Editing a minibinder against RaiA

The target is the ribosome-associated translation inhibitor RaiA from Candidatus Liptonbacteria.

Target sequence: MTIRIKATKLALSPALRTYTEEKLGGVEKLVRRWDVAGAVSMGVEIARTTRHHKKGQIYYAEANLKLPGTMLRAREEHWDMRTAVTKVRMKLKKEIEKYKQKTTGRA

Starting binder: DKKLLRIAKKILKMASKKEGQSPGKKFAKKLLKEIRKFKKALAKSDHKNKEKIIDLENAMHIEADAIKNHASLRKESVKEAVKKAKKAVKVLKQ

This is the structural model for those sequences.
């Protein structure tokens, strides 16, 4: 599975890249059965937002996981960049479970 | 916010002692503890440059996590933590 990371209005340091790859790349094992001939890939955006938020949430993370027949999307905002990534992971895992039910529902 | 400045100075002092070195997990855990204190104090602050300080805190946090978890990143992440802590102290003095 390939993972492409885009950083918007913030620096993508080696540490941030590695953190993001570990946290979101860890879902690879959940979707490995569909990763035939590179059919599974993930696009990640980590960004500083310019919008004012009453809760002070100034970052967002978004993951788009391409699977056979669909694309699963998870997006979270937070003032803590690490938490935004972790919440995206949790949301994405829930979406993966739904996809599994739809494609293997008689297992 | 005198508490924020005190914590930022402590983070700078701790990280500066290890600049040029590859300190291990024990140091990283101590540094992360101080960064978490800084984050808590920052959440309660009305500092005029709060968003810039949040950016600096997040950067320090990511670098400290890299020191904890990735031996190959330790030396560079210490350097980046020092750089970000210096900037945080400067901003907090304005």
């Amino acid at each position: 599975m390939t993972i492409r990371i885009k950083a918007t209005k913030l620096a993508l340091s080696p540490a941030l890249r590695t953190y993001t790859e570990e946290k979101l790349g860890g879902v690879e094992k959940l979707v490995r059965r569909w990763d035939v001939a590179g059919a599974v890939s993930m696009g990640v955006e980590i960004a500083r937002t310019t919008r004012h938020h009453k809760k002070g949430q100034i970052y967002y993370a978004e993951a788009n996981l391409k699977l056979p027949g669909t694309m699963l999307r998870a997006r979270e905002e937070h003032w803590d960049m690490r938490t935004a990534v972790t919440k995206v992971r949790m949301k994405l895992k829930k979406e993966i479970e739904k996809y599994k039910q739809k494609t293997t529902g008689r297992a | 916010d005198k508490k924020l400045l005190r914590i930022a100075k402590k983070i700078l002092k701790m990280a500066s002692k290890k600049e040029g070195q590859s300190p291990g997990k024990k140091f990283a855990k101590k540094l992360l503890k101080e960064i978490r204190k800084f984050k808590k104090a920052l959440a309660k602050s009305d500092h005029k440059n709060k968003e810039k300080i949040i950016d600096l805190e997040n950067a320090m946090h990511i670098e400290a996590d890299a020191i904890k978890n990735h031996a190959s990143l330790r030396k560079e992440s210490v350097k980046e933590a020092v750089k970000k802590a210096k900037k945080a102290v400067k901003v907090l003095k304005q």

All structures and effects on binding described here are computed, not measured.

Once H61R, I62F and L73Y are made, the binder is predicted to grip far more loosely than the starting design, which remains the template (the best design so far). In the template, H61 hydrogen-bonds to target R82, I62 nestles among target A15, L16, Y19 and R82, and L73 rests on target T18. The variant cannot be placed reliably. Repulsion between arginines or crowding by the new rings could be responsible.

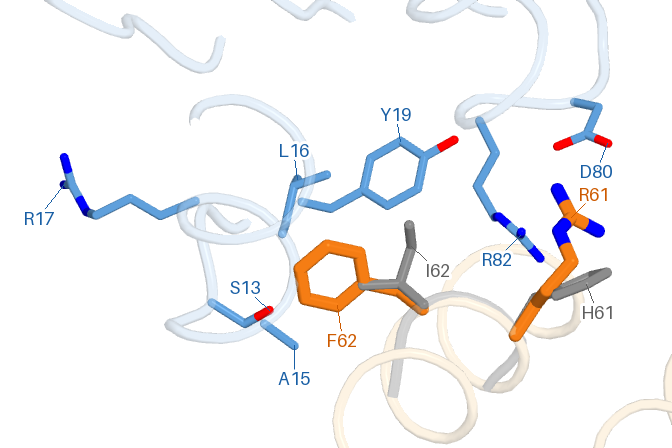
I62F and H61R laid onto the template's pose near target A15, L16, Y19 and R82, with old side chains gray, new ones orange and target residues blue. These views use one predicted model apiece and draw its polar contacts as dashes; only those that persist from model to model count as bonds in the text.

The modeled complex suggests that E57Y, H61Q and I62M, all on helix 3, loosen binding greatly. Q61 still lies against target R82 but lacks the histidine's hydrogen bond, M62 trades target A15 for M81, and Y57 finds no steady partner. Binder N58 gains a hydrogen bond to target Y59, while binder E63 loses its own to target S13. The fit around positions 61 and 62 seems easily disturbed.

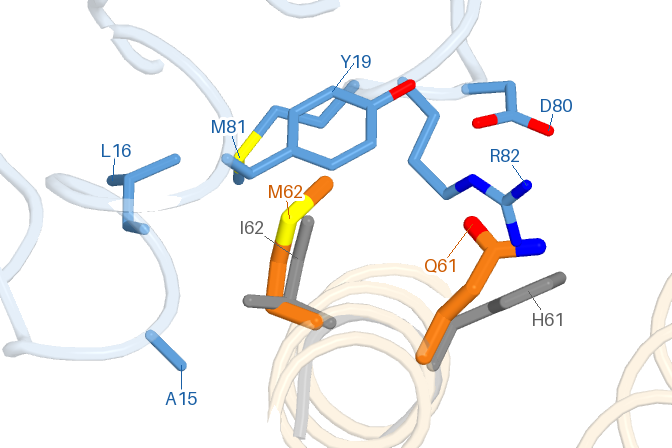
I62M and H61Q beside target A15, L16, Y19, M81 and R82.

With I62D, A66S and S77T, the variant is likely a much poorer binder than the template, and its placement is uncertain. A66 normally sits against target A15, which binder S77 only grazes. Aspartate at 62 would bring a charge into a largely nonpolar site, and stripping water from that charge is a plausible cost.

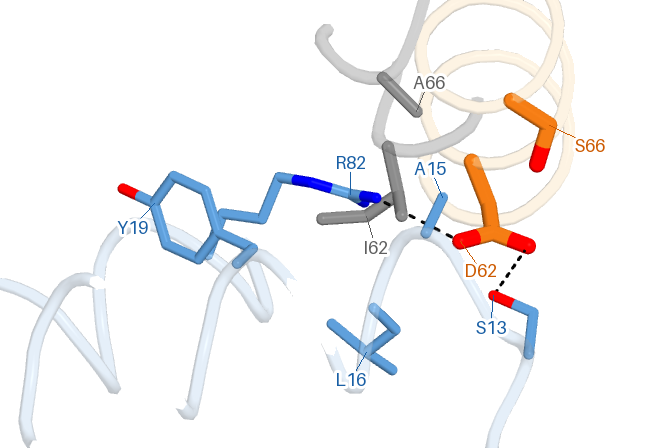
I62D and A66S near target A15, L16, Y19 and R82.

For E51F, N58D and H70M, predicted binding goes sharply downward. In the template, E51 forms a salt bridge with target R48, N58 hydrogen-bonds to the backbone of target W79 and M81, and the loop residue H70 hydrogen-bonds to target E22. No dependable complex emerges, but each edit removes polar chemistry that may matter. Even aspartate, despite its similar shape, lacks asparagine's hydrogen-bond donor.

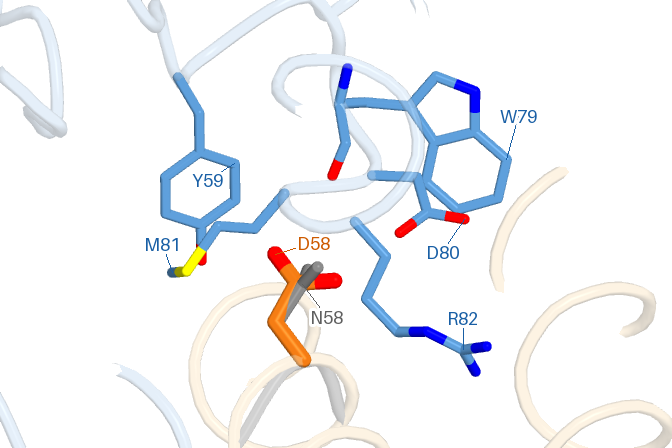
N58D laid onto the template's pose near target Y59, W79, D80 and M81.

Once D55E, L56A and E57Y are made, the binder is expected to grip more tightly than the template. Where E57 had no steady contact, Y57 lies against target W79 and D80 and hydrogen-bonds to the latter, a good match for an aromatic ring bearing a hydroxyl. Binder L42 and I54 also close in on target W79, and binder K39 on target D80.

E55 keeps the salt bridge to target R48 but loses its packing there and its hydrogen bond to target Y59, while position 56 has no lasting contact either way. Tyrosine looks like the main contributor, yet it failed to engage alongside H61Q and I62M, so context apparently matters. All three edits carry forward as the new template.

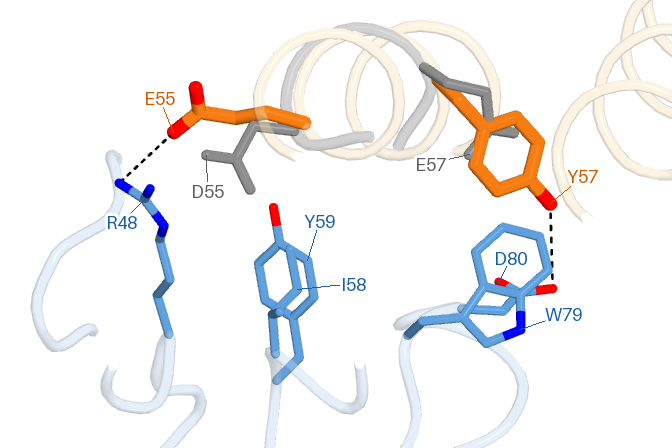
D55E and E57Y with target R48, Y59, W79 and D80.

Modeling suggests that K39M, E63G and A66P greatly loosen binding, leaving no trustworthy pose. Methionine cannot keep the salt bridge from K39, on helix 2, to target D80, and glycine has no side chain to reach target S13. Glycine and proline may also destabilize helix 3 where it passes target A15.

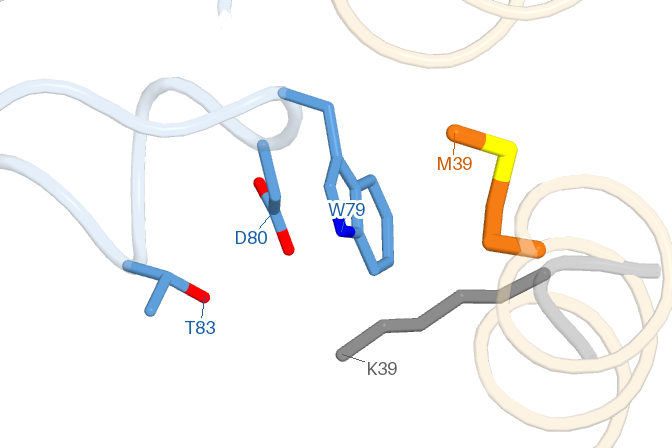
K39M beside target W79, D80 and T83.

K39E, A43M and N58F likely make a far poorer binder than the template. The new contacts cannot be read with confidence, but E39 would face the like-charged target D80, M43 would add bulk where alanine meets target W79, and the ring of F58 cannot hydrogen-bond to the target backbone.

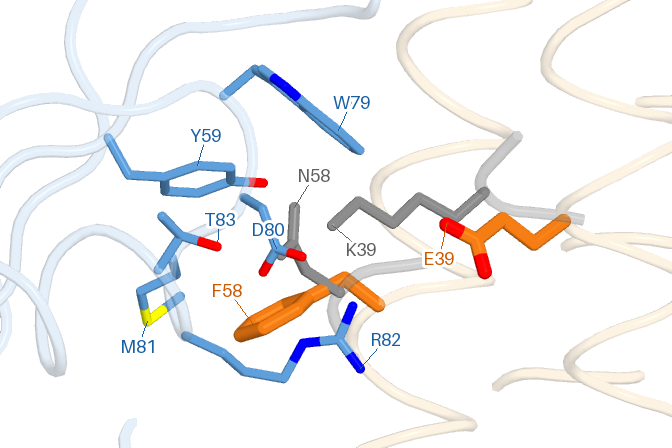
N58F and K39E near target Y59, W79, D80 and M81.

With L42F, I54R and I62V, the direction of predicted binding is steeply downward, and the binder has no clear placement. In the template, L42 touches target W79, and I54 touches both target I58 and W79. A larger ring and a charged chain may disrupt that nonpolar cluster, while valine may underfill the site beside target L16 and Y19.

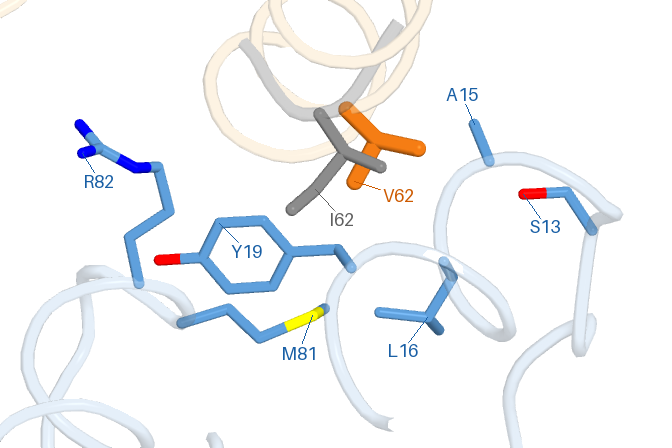
I62V laid onto the template's pose near target A15, L16, Y19 and R82.

Once K39H, N58I and D65H are made, the predicted grip is far looser, with no reliable complex to inspect. D65 rests on target Y19 close to the like-charged target E22, so removing its charge could offer some relief. Any such gain is apparently outweighed: mostly neutral histidine is a weak substitute for lysine opposite target D80, and isoleucine cannot make the side-chain hydrogen bonds of binder N58.

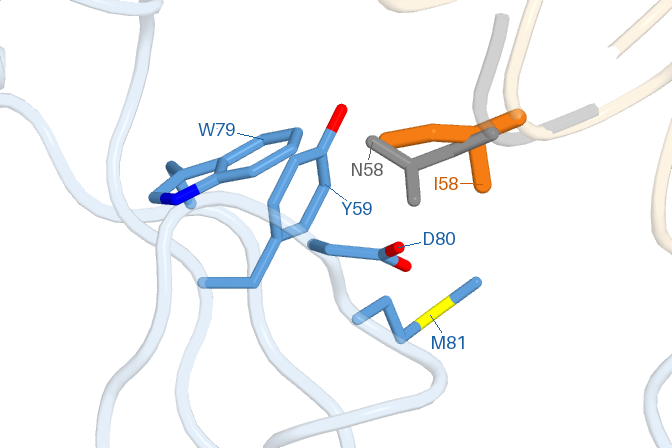
N58I with target Y59, W79, D80 and M81.

The model suggests that I54L, E55R and A66I loosen binding considerably, and it cannot settle on a pose. Reversing the charge at 55 would turn the salt bridge with target R48 into a repulsion. Leucine also changes the shape presented to target I58 and W79, and isoleucine at 66 may crowd target A15.

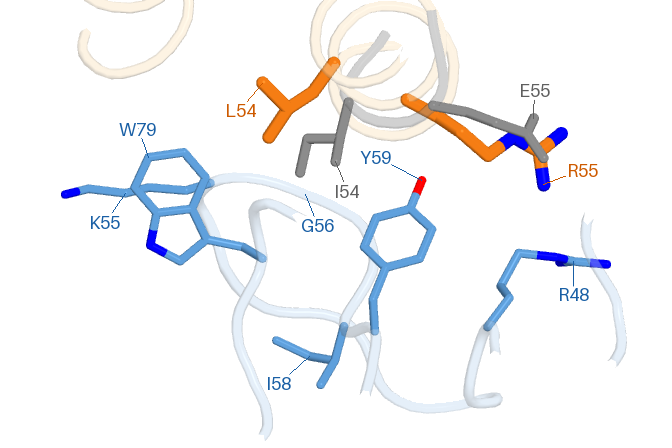
E55R and I54L near target R48, I58, Y59 and W79.

K39Q, E55V and Y57D likely give a poorer binder than the template, though the drop is less severe than the earlier ones. Q39 stays against target W79 and holds target D80 by a hydrogen bond instead of a salt bridge. V55 touches target R48 without pairing with its charge. D57 only brushes target W79, and binder L42 loses that residue, although binder E51 gains target I58. The substitute contacts may cushion the loss.

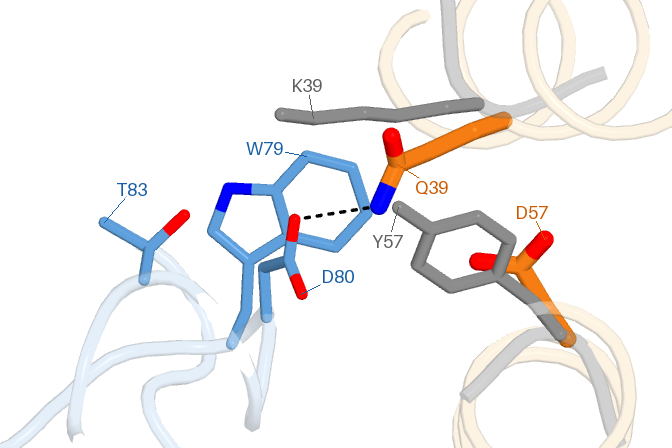
K39Q and Y57D beside target W79, D80 and T83.

For K39I, L42I and A66G, computed binding moves far downward. I39 keeps target W79 but loses target D80, I42 has no steady contact, and G66 hardly reaches target A15. Binder A43 and Y57 also come away from target W79. New contacts from binder E51 to target I58 and binder L73 to target A15 apparently cannot compensate, so hydrophobicity alone seems insufficient around the tryptophan.

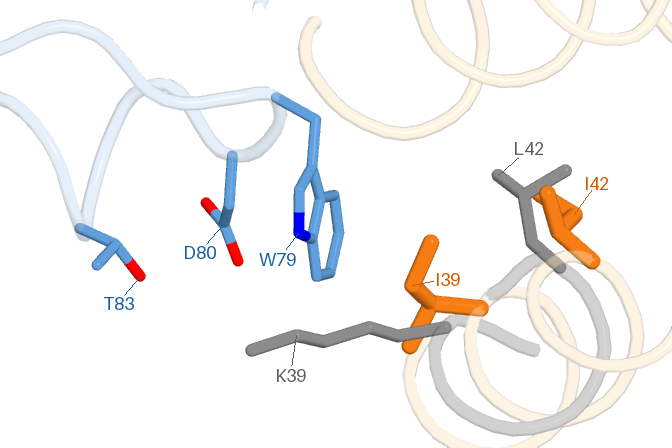
K39I and L42I with target W79, D80 and T83.

Once Y57R, A66K and L73I are made, the binder is expected to hold much more loosely. Its position is unresolved, but arginine gives up the ring that lay against target W79, and lysine needs far more room than alanine beside target A15. Isoleucine also reshapes the contact from helix 4 to target P14 and T18.

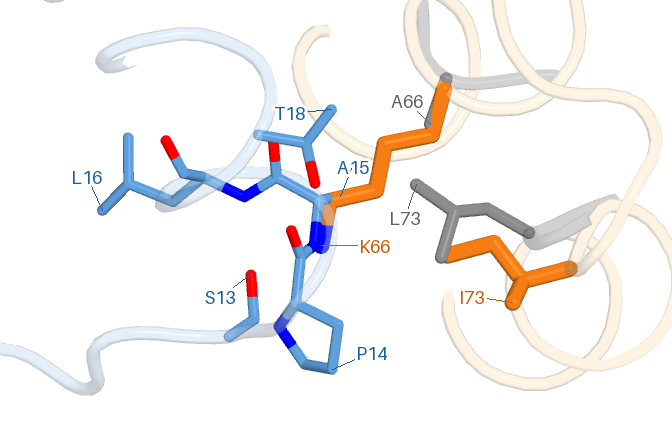
L73I and A66K laid onto the template's pose near target P14, A15 and T18.

The modeled complex suggests that E51H, I54T and E55Y greatly weaken binding. Y55 lies against target R48 and Y59, but the salt bridge is gone. T54 loses target I58 and W79, and position 51, previously a marginal contact, has no steady partner. Binder K39 and L42 also slip off target W79, with the lysine now near the like-charged target R82. The cluster around the tryptophan appears to unravel.

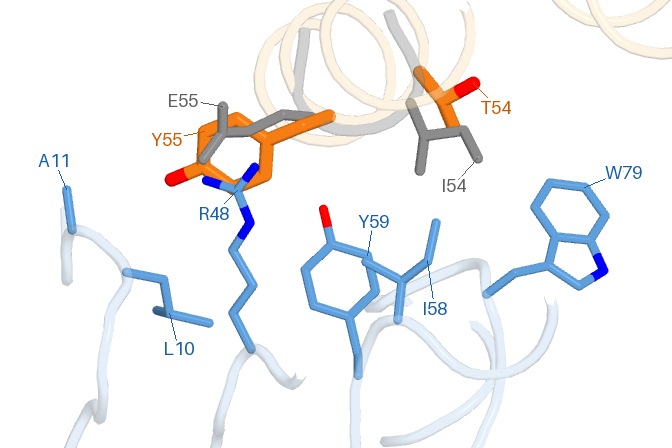
E55Y and I54T near target R48, I58, Y59 and W79.

With H61A, D65W and L73W, the variant is likely a far poorer binder, and it yields no convincing pose. Alanine removes the hydrogen bond to target R82. The tryptophans may be too large for the spaces where binder D65 meets target Y19 and binder L73 meets target P14 and T18.

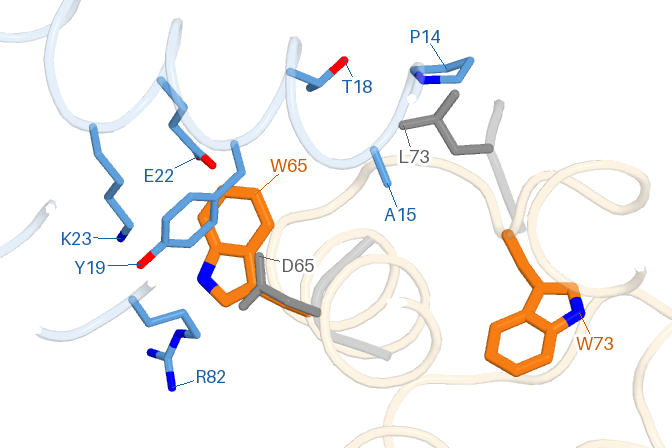
D65W and L73W laid onto the template's pose near target P14, T18, Y19 and E22.

For L12Y, L32V and E55D, predicted binding goes upward. Returning to aspartate keeps the salt bridge with target R48, restores packing against it and recovers the hydrogen bond to target Y59. Binder E51 also settles onto target I58. The shorter acid seems to fit better, but indirect help from positions 12 and 32, on helices 1 and 2 with no steady target contact, cannot be excluded. This variant becomes the template.

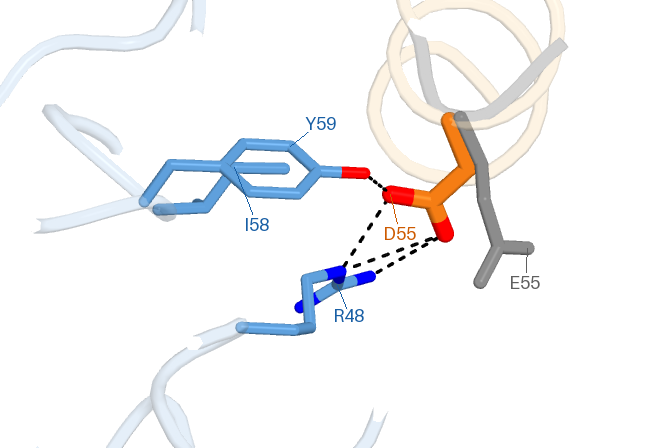
E55D beside target R48, I58 and Y59.

Once K3E, A56L and Y57E are made, the predicted grip is far looser than the template's. Positions 3 and 56 make no lasting contact before or after. E57 loses the tyrosine's hold on target W79 and D80, and binder L42, A43 and I54 all release the tryptophan too. This supports the idea that Y57, perhaps helped by A56, organizes that patch, although the variant does not isolate it.

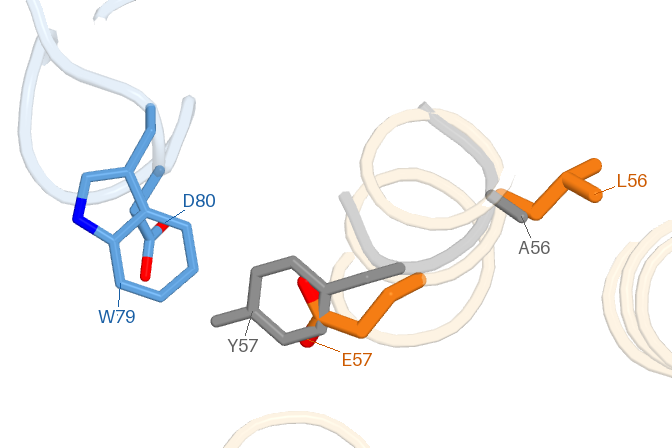
Y57E and A56L with target W79 and D80.

Modeling suggests that E51K, A66Q and H70K loosen binding greatly, with the pose left in doubt. In this template, E51 forms salt bridges with target R48 and R51, which would both repel lysine. Glutamine may crowd target A15, and K70, despite a charge that suits target E22, may not reproduce the histidine's fit against target T18.

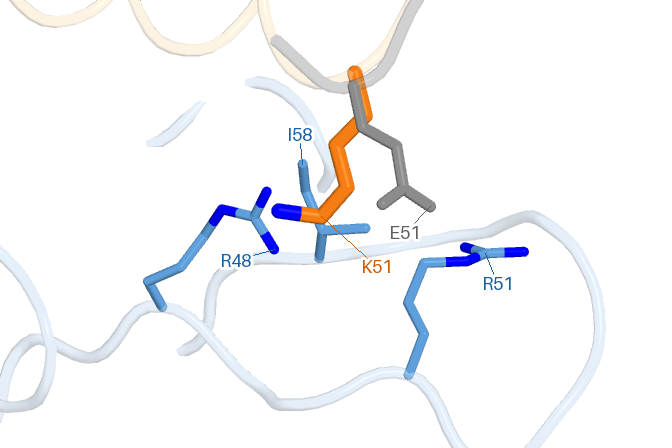
E51K laid onto the template's pose near target R48, R51 and I58.

The best design overall is the template produced by L12Y, L32V and E55D. It is predicted to bind far better than the start, with a confidently modeled interface. Because position 55 returns to aspartate, its net edits are L12Y, L32V, L56A and E57Y.

Final binder: DKKLLRIAKKIYKMASKKEGQSPGKKFAKKLVKEIRKFKKALAKSDHKNKEKIIDAYNAMHIEADAIKNHASLRKESVKEAVKKAKKAVKVLKQ

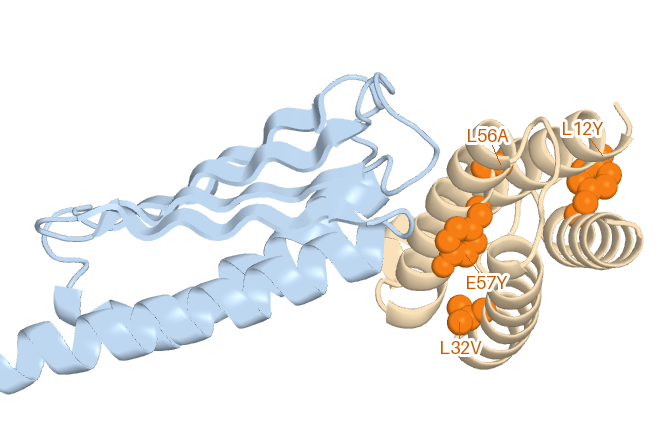
The whole final complex, with the target pale blue, the binder pale orange and side chains that differ from the start as orange spheres.

The predictions favor a binder that surrounds target W79, using tyrosine at 57, leucine at 42, alanine at 43 and isoleucine at 54, with lysine at 39 pairing with target D80. They favor acids opposite the target's arginines: binder E51 and D55 at target R48, E51 also at target R51, and binder D65 at target R82. The preferred hydrogen bonds run from binder N58 to the target backbone, and from binder D55, H61, E63 and H70 to target Y59, R82, S13 and E22, respectively. Along the target helix from P14 to Y19, the favored shapes are isoleucine at 62, a small alanine at 66 and leucine at 73.

The predictions argue against reversing the charge at 39, 51 or 55, replacing binder N58 or I62, giving up the ring at 57, and adding bulk at 66 or 73. Since every variant combines several edits, these preferences for single positions remain inferences.